Scientist: How does a small binder grip a protein that is rich in acidic side chains, which are well content in water? It has to find nonpolar surface to cover while giving partners to the polar groups it buries. Our target is a halobacterial output domain-containing protein, and the design is a 66-residue minibinder.

The target sequence is MDEDETADSSAGEGEDPTAIRSLAVSPEDVVDAFVYTRENPGTAVLRVTPPFHGRMRARLHVYRTDDTRATGAVHCAPADFLADELVDSYPTLEEHAGRPEAETESESEIEDERDEPDSDPDRIHEAYTAALEAWRERARESIVESVVLEAGECRTDVDVKRVG

The starting binder is GPPYYLGDKQFTVKDMLELFEKLKENKIFKKRLKLFGITPKKMREGLKKSNPYRVIFMYIARRVLR

Structure prediction before any mutation:
């Protein structure tokens, strides 16, 4: 890897993320990145690429290998764009798993052993999907007004602007 | 169909099956699978054809890996 792009201009011009004052994001991108990260082994972030200016756009970026060192990009965690109570209320699949265990031994005796294998996944999936859809709608309406950008050892408060 | 692992069209069924093979003997993974009423064999087969199984698998895998 040989690059001469920063040969001799002022070092750090356009590469300093503290120049950013506001960050435009799509609420849909924020929510998609958040849900993706919770539901998949990969990572989704809001990504800002240099050169950095006062008004930047962060876009959904999905990755397995972090490329920020190679590109100078800044990654913002999607959770940082959501209110804590929204993050804490993200639906869990466990909420819909199985039947109520607390009363299983009461009398049900048990052995119906006919509906174990596949009915649970379909019901679980439908209930979780509905809950997640409702959560996504609330989240899109609750994007925060500012975030802290962290790049290296620098931390900068930036305003959040909604686009789309 | 519904993209419950959203946004990453690069994560294929083959990727999920490969990850399953790495996780299938993990004690925590197996215990969580049982919570959902799914045997490892059924999960493996479900990943090939069923979005509900894929959603449940990815949910469990994300928690086991982190």
């Amino acid at each position: 890897m040989d690059e001469d792009e920063t040969a001799d201009s002022s070092a750090g011009e356009g590469e300093d993320p503290t120049a950013i004052r506001s960050l435009a994001v799509s609420p849909e991108d924020v929510v998609d990145a958040f849900v993706y990260t919770r539901e998949n082994p990969g990572t989704a972030v809001l990504r800002v690429t240099p050169p950095f200016h006062g008004r930047m756009r962060a876009r959904l970026h999905v990755y397995r290998t972090d490329d920020t060192r190679a590109t100078g990009a800044v990654h913002c965690a999607p959770a940082d764009f959501l209110a804590d109570e929204l993050v804490d209320s993200y639906p869990t699949l466990e909420e819909h798993a199985g039947r109520p265990e607390a009363e299983t031994e009461s009398e049900s005796e048990i052995e119906d052993e006919r509906d174990e294998p596949d009915s649970d996944p379909d019901r679980i999936h439908e209930a979780y999907t509905a809950a997640l859809e409702a959560w996504r709608e609330r989240a899109r309406e609750s994007i925060v007004e500012s975030v802290v950008l962290e790049a290296g050892e620098c931390r900068t408060d930036v305003d959040v602007k909604r686009v789309g | 169909g519904p993209p419950y692992y959203l946004g990453d069209k690069q994560f294929t069924v083959k990727d999920m099956l490969e990850l399953f093979e790495k996780l299938k003997e993990n004690k925590i993974f197996k215990k969580r699978l049982k919570l959902f009423g799914i045997t490892p064999k059924k999960m493996r087969e479900g990943l090939k054809k069923s979005n509900p199984y894929r959603v449940i698998f990815m949910y469990i895998a994300r928690r086991v890996l982190r």

Colleague: Every structure and binding outcome here comes from a model, and none is measured. At the start, the binder's Phe36 in helix 2 and Ile56 and Tyr59 in helix 4 gather around target Leu93. Binder Pro52 and Tyr53 rest on target Pro121, and binder Arg63 pairs with target Glu94. The best design so far is our baseline.

Scientist: Does L19K/R62P undermine what the starting design does well?

Colleague: Yes, predicted binding falls. Neither Leu19 in helix 1 nor Arg62 in helix 4 has a steady hold on the target, yet the variant cannot be placed reliably. Proline may disrupt the helix, or lysine may disturb the binder's own packing.

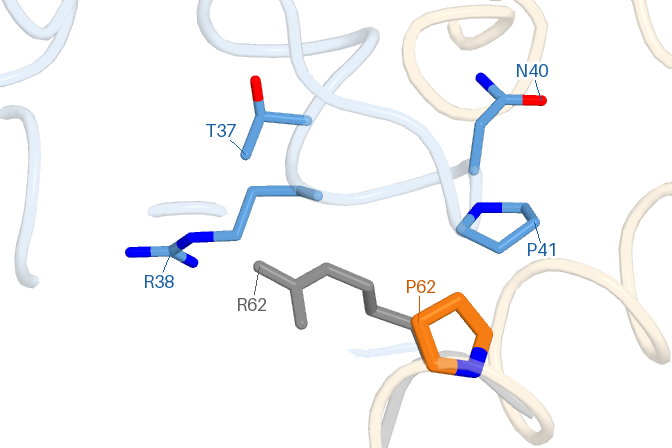
R62P beside target Thr37, Arg38, Asn40 and Pro41, with the old side chain gray, the new one orange and target residues blue. Only one of the repeated predictions is pictured each time, with dashes for its possible hydrogen bonds; a bond that most other predictions lack is treated as absent in the text.

Scientist: L6I/I38M: good idea or bad idea for binding?

Colleague: Neither, really. Predicted binding holds steady. The binder's loop position 6 makes no lasting contact either way, and Met38, in another loop, covers target Pro121 as Ile38 does. The pose shifts and binder Lys42 leaves target Pro117, but we keep the starting design.

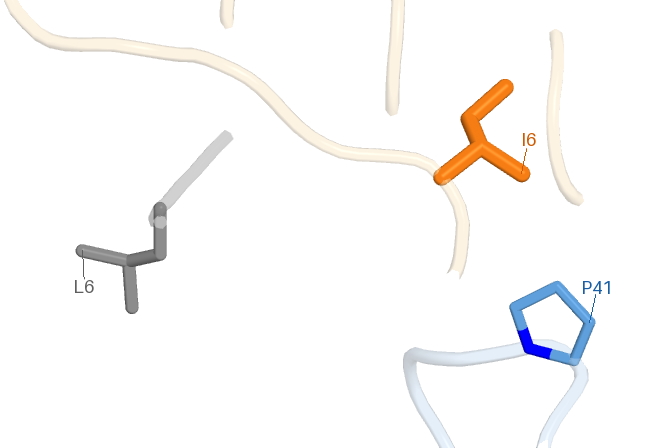
L6I with target Pro41.

Scientist: If we swap in Y4F/P52I, does the binder hold on any differently?

Colleague: Yes, it is expected to hold less well. Tyr4 is a loop residue with no stable contact, whereas Pro52 in helix 4 fits against target Pro121, Asp122 and His125. Branched isoleucine may suit that spot less than a compact ring, but with two substitutions and no dependable pose, that is a guess.

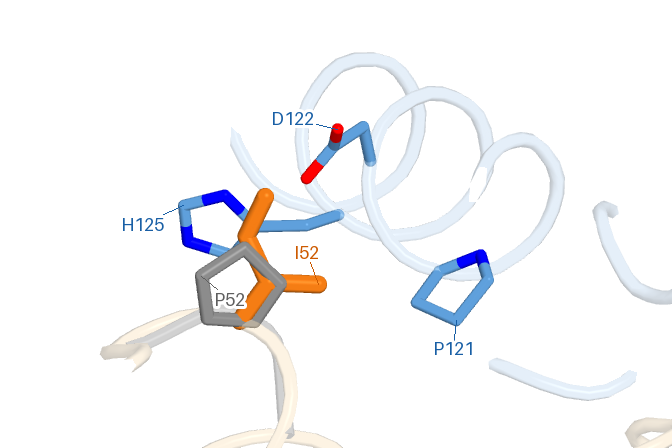
P52I with target Pro121, Asp122 and His125.

Scientist: Does L6N/R32K undermine the baseline?

Colleague: No, it builds on it, with better predicted binding. In helix 2, Lys32 forms a salt bridge to target Glu94 that Arg32 lacks, while Asn6, like Leu6, makes no steady contact. The pose also moves, bringing binder Arg62 against target Glu39 and taking binder Lys42 off target Pro117. The charge pair may help, though it isn't isolated. This becomes the baseline.

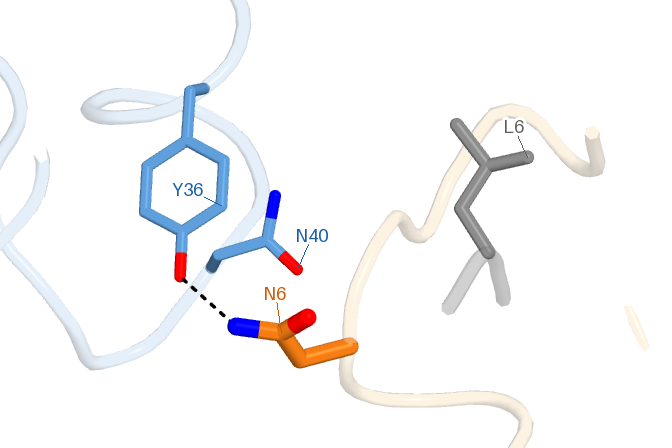
L6N with target Tyr36 and Asn40.

Scientist: Is F36Y/V55M a good idea?

Colleague: Good idea: computed affinity rises sharply. Binder Tyr36 keeps phenylalanine's contacts with target Leu93, Glu94 and Ala97, gives up Ile124, and adds a hydrogen bond to the Glu94 backbone. In helix 4, Val55 reaches only target His125, while the longer Met55 also covers Ile124 and Tyr128.

The pose shifts too. Binder Arg62 stops packing against target Glu39, but the backbone of binder Tyr5 hydrogen-bonds to target Tyr36 and Asn40, and binder Asn6 meets target Pro41. The broader interface plausibly explains the gain, and both substitutions carry forward.

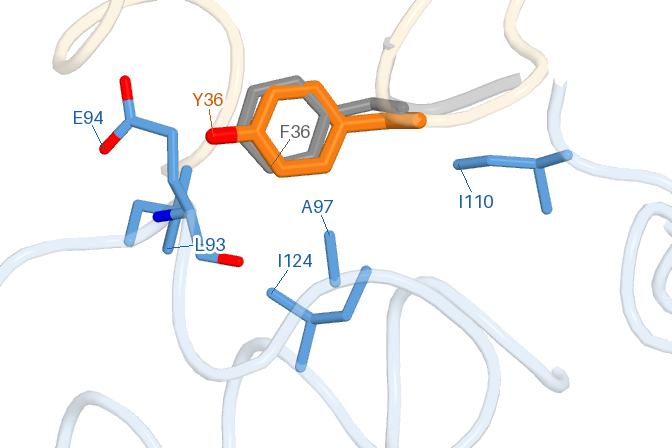
F36Y with target Leu93, Glu94, Ala97, Ile110 and Ile124.

Scientist: Does swapping in K34W/Y36R change the grip?

Colleague: Yes, the predicted grip is far weaker, and no trustworthy pose emerges. Binder Lys34 in helix 2 has no regular partner, but binder Tyr36 covers target Leu93 and Ala97. Placing a charge on that nonpolar patch could be costly, even on an acidic target, although the bulky tryptophan may share the blame.

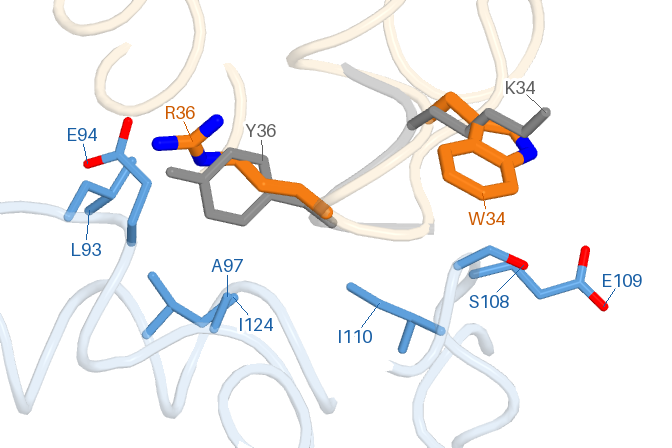
K34W/Y36R with target Leu93, Glu94, Ala97 and Ile124 among the residues nearby.

Scientist: Does L35H/K42R undercut the baseline?

Colleague: Yes, modelled binding declines. Leu35 in helix 2 lies against target Glu94, whereas His35 only grazes Glu94 and Ala97. In helix 3, Arg42 brushes target Ser119 and Pro121, where Lys42 has no firm contact. Binder Tyr36 gains a hydrogen bond to Glu94 and binder Arg62 meets target Asn40, but binder Tyr59 stops packing on Glu94. Looser packing there may be the cost.

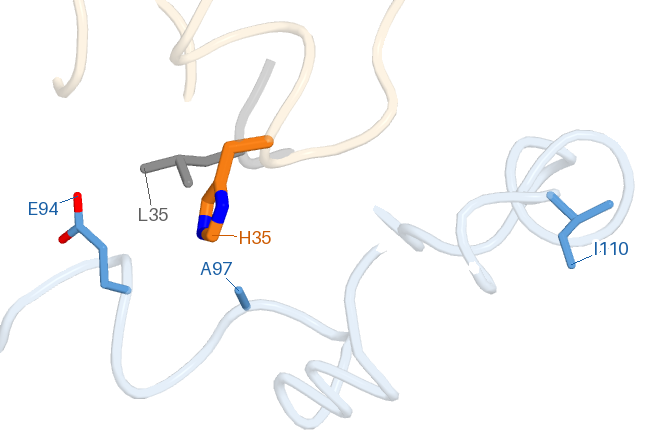
L35H with target Glu94, Ala97 and Ile110.

Scientist: Y5L on its own: good or bad for binding?

Colleague: Bad; predicted affinity drops steeply. The binder's loop residue Tyr5 lies against target Tyr36 and makes backbone hydrogen bonds to Tyr36, Asn40 and Gly42. Leu5 hardly reaches Tyr36. Binder Asn6 loses target Pro41 and Arg64, and binder Phe11 also leaves Pro41, while binder Arg62 picks up target Arg38 and Glu39. Leucine has the same backbone, so I infer that the aromatic side chain positions the whole loop.

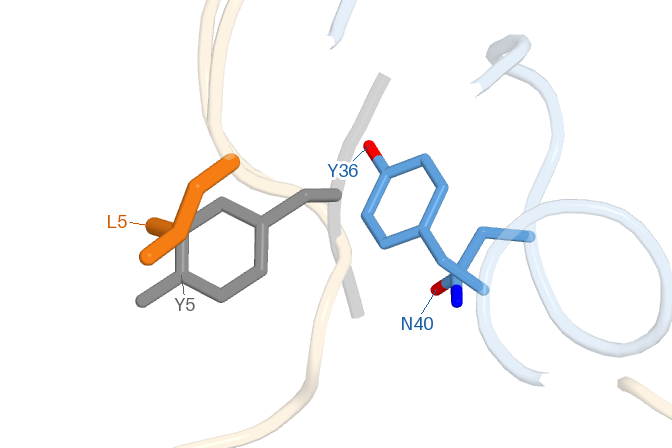
Y5L with target Tyr36 and Asn40.

Scientist: With Y4H/R62Y, does the binder hold on differently?

Colleague: Yes, it loses much of its predicted hold. Binder position 4 only skims the target with either residue. Binder Arg62 hydrogen-bonds to the backbone of target Thr37 and Asn40, while Tyr62 instead lies across Glu39, Asn40 and Pro41. Meanwhile binder Tyr5 loses its hold on target Tyr36 and Asn40. The new ring may crowd the loop, or His4 may unsettle it.

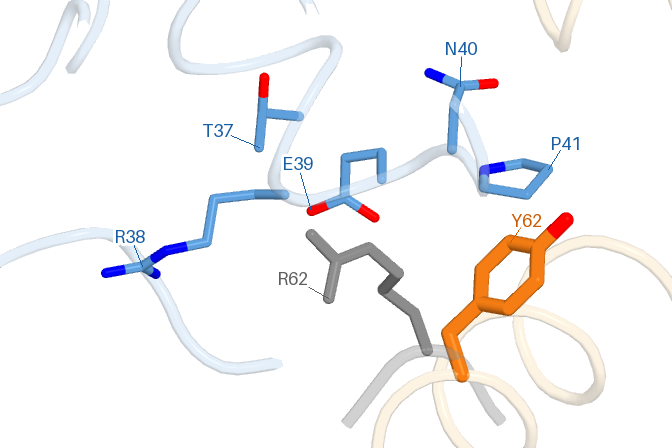
R62Y with target Thr37 through Pro41.

Scientist: Does R62V undermine what the baseline does well?

Colleague: No, it improves predicted binding. Binder Val62 trades arginine's hydrogen bonds to the target backbone for packing against target Asn40 and Pro41. A compact nonpolar group seems to suit this spot, perhaps because it fits without tyrosine's bulk or proline's strain on the helix. This is the new baseline.

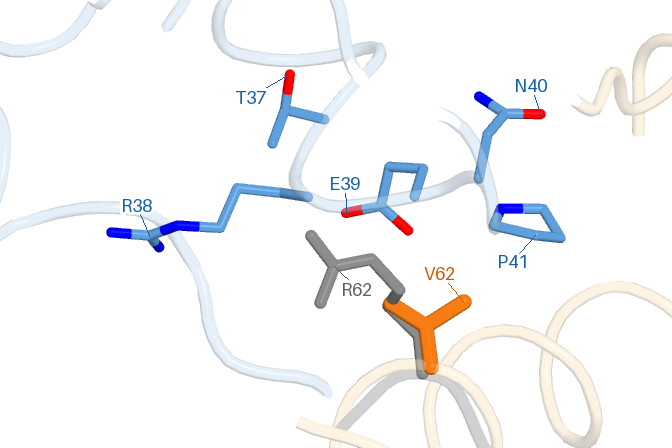
R62V with target Thr37 through Pro41.

Scientist: Is K32Q/Y53H good or bad for binding?

Colleague: Neither; computed affinity is about the same. Binder Gln32 has only glancing contact with target Glu94, so lysine's salt bridge is gone. In helix 4, His53 rests on target Pro121 as Tyr53 does. The salt bridge looks dispensable in this setting, but the baseline stays.

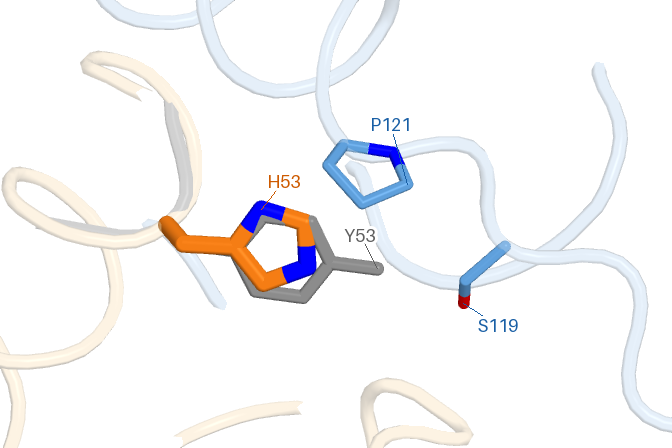
Y53H with target Ser119 and Pro121.

Scientist: If we swap in N6E/D8M, does the hold change?

Colleague: Yes, it is predicted to loosen. In the binder's loop, Asn6 sits against target Pro41 and Arg64, while Glu6 makes no lasting contact. Position 8 goes from skimming target Val62 and Arg64 to skimming Tyr36 and Asn40. The pose shifts, and although binder Pro2 reaches target Asp32, binder Tyr5 and Gly7 lose their backbone hydrogen bonds to target Tyr36. Displacing the loop is the likely cost, whichever substitution causes it.

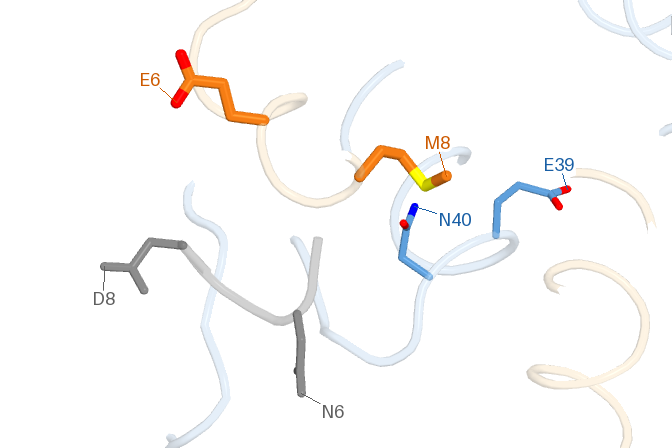
N6E/D8M with target Glu39 and Asn40.

Scientist: Does Y36I/N51D weaken the baseline?

Colleague: No, it keeps pace in the predictions. Binder Ile36 still covers target Leu93 and Ala97, though it lacks tyrosine's packing and hydrogen bond at Glu94. Position 51 in helix 4 is at the fringe of target His125 either way. Nonpolar coverage may therefore matter more at binder position 36 than the hydroxyl does. We keep the baseline.

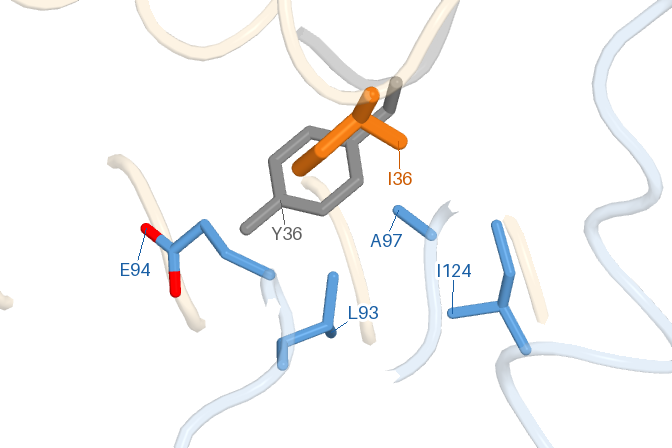
Y36I with target Leu93, Glu94, Ala97 and Ile124.

Scientist: L35F: good idea or bad?

Colleague: Neither, as modelled binding holds steady. Binder Phe35 retains leucine's contact with target Glu94 and extends to Ala97. Either nonpolar side chain appears adequate, and the added contact brings no clear benefit, so Leu35 stays.

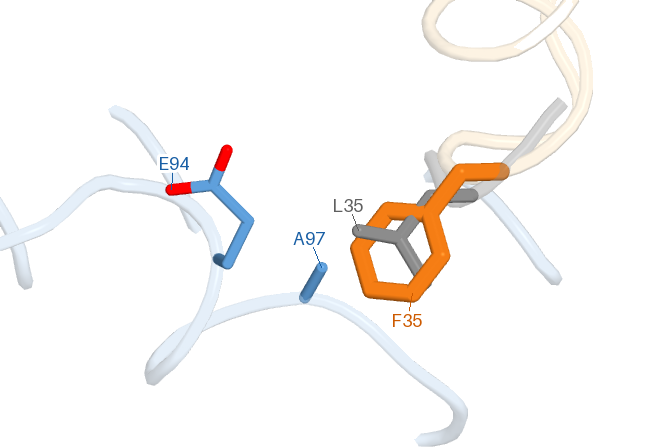
L35F with target Glu94 and Ala97.

Scientist: Does the Y59E/R63K variant hold the target any differently?

Colleague: Yes, far more weakly by prediction. In helix 4, Tyr59 spans target Thr92, Leu93, Glu94 and Tyr128, hydrogen-bonding to Glu94 and the Leu93 backbone. Glu59 keeps only the Leu93 packing and puts a negative charge near Glu94. Binder Arg63 by now pairs with target Glu39 and bonds to the Arg38 backbone, and Lys63 does neither. Binder Met55 gains target Leu93, while binder Ile56 loses Ile124. Two apparent anchors go together, so the loss can't be divided between them.

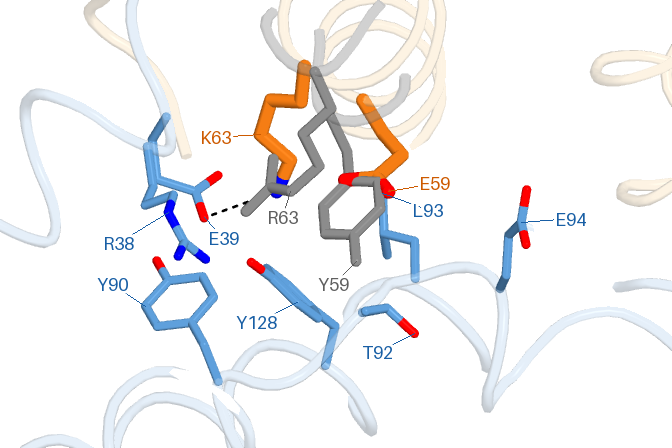
Y59E/R63K with target Arg38, Glu39, Thr92, Leu93, Glu94 and Tyr128 among the residues nearby.

Scientist: Does Y53H alone undermine the baseline?

Colleague: No, predicted binding stays level. Either ring at binder position 53 lies against target Pro121, which suggests that the contact needs no feature peculiar to tyrosine. The baseline is unchanged.

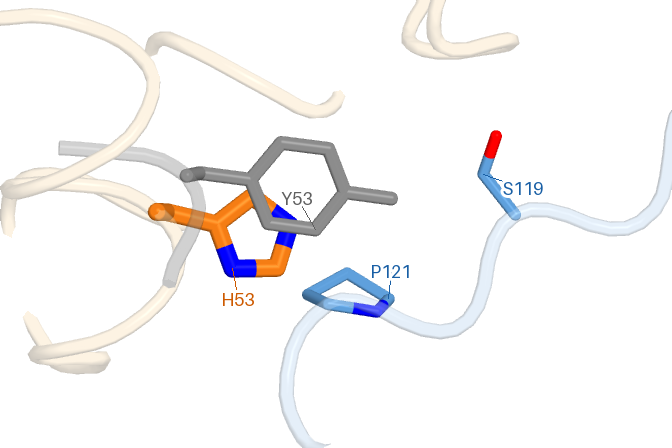
Y53H with target Ser119 and Pro121.

Scientist: Which design comes out best, then?

Colleague: The one carrying L6N/R32K/F36Y/V55M/R62V. It is predicted to bind far better than the start, and its modelled interface is confident.

Its sequence is GPPYYNGDKQFTVKDMLELFEKLKENKIFKKKLKLYGITPKKMREGLKKSNPYRMIFMYIAVRVLR

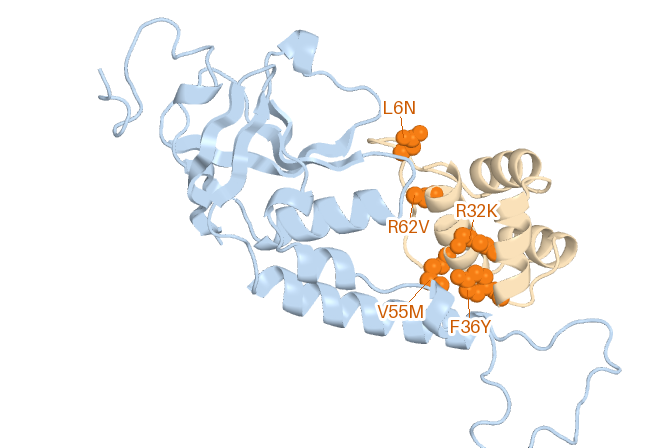
The whole final complex, with the target pale blue, the binder pale orange and side chains that differ from the start as orange spheres.

Scientist: What does this target want from a binder?

Colleague: The predictions favor covering two patches. Around target Leu93, Ala97 and the helix from Pro121 to Tyr128, they favor nonpolar packing: tyrosine or isoleucine at binder position 36, leucine or phenylalanine at 35, and Pro52, Met55 and Ile56, with Tyr59 adding hydrogen bonds. Around target Tyr36 to Pro41, they favor the binder's aromatic Tyr5, with Asn6 beside it and the loop's backbone bonds intact, a compact Val62, and Arg63 facing target Glu39. Binder position 53 accepts either ring tried, and position 32 seems able to do without its charge.

The clearest thing to avoid is leucine at binder position 5. On the less certain evidence of paired substitutions, the predictions also disfavor arginine at 36, glutamate at 6 or 59, lysine at 63, histidine at 35, isoleucine at 52, and proline or tyrosine at 62.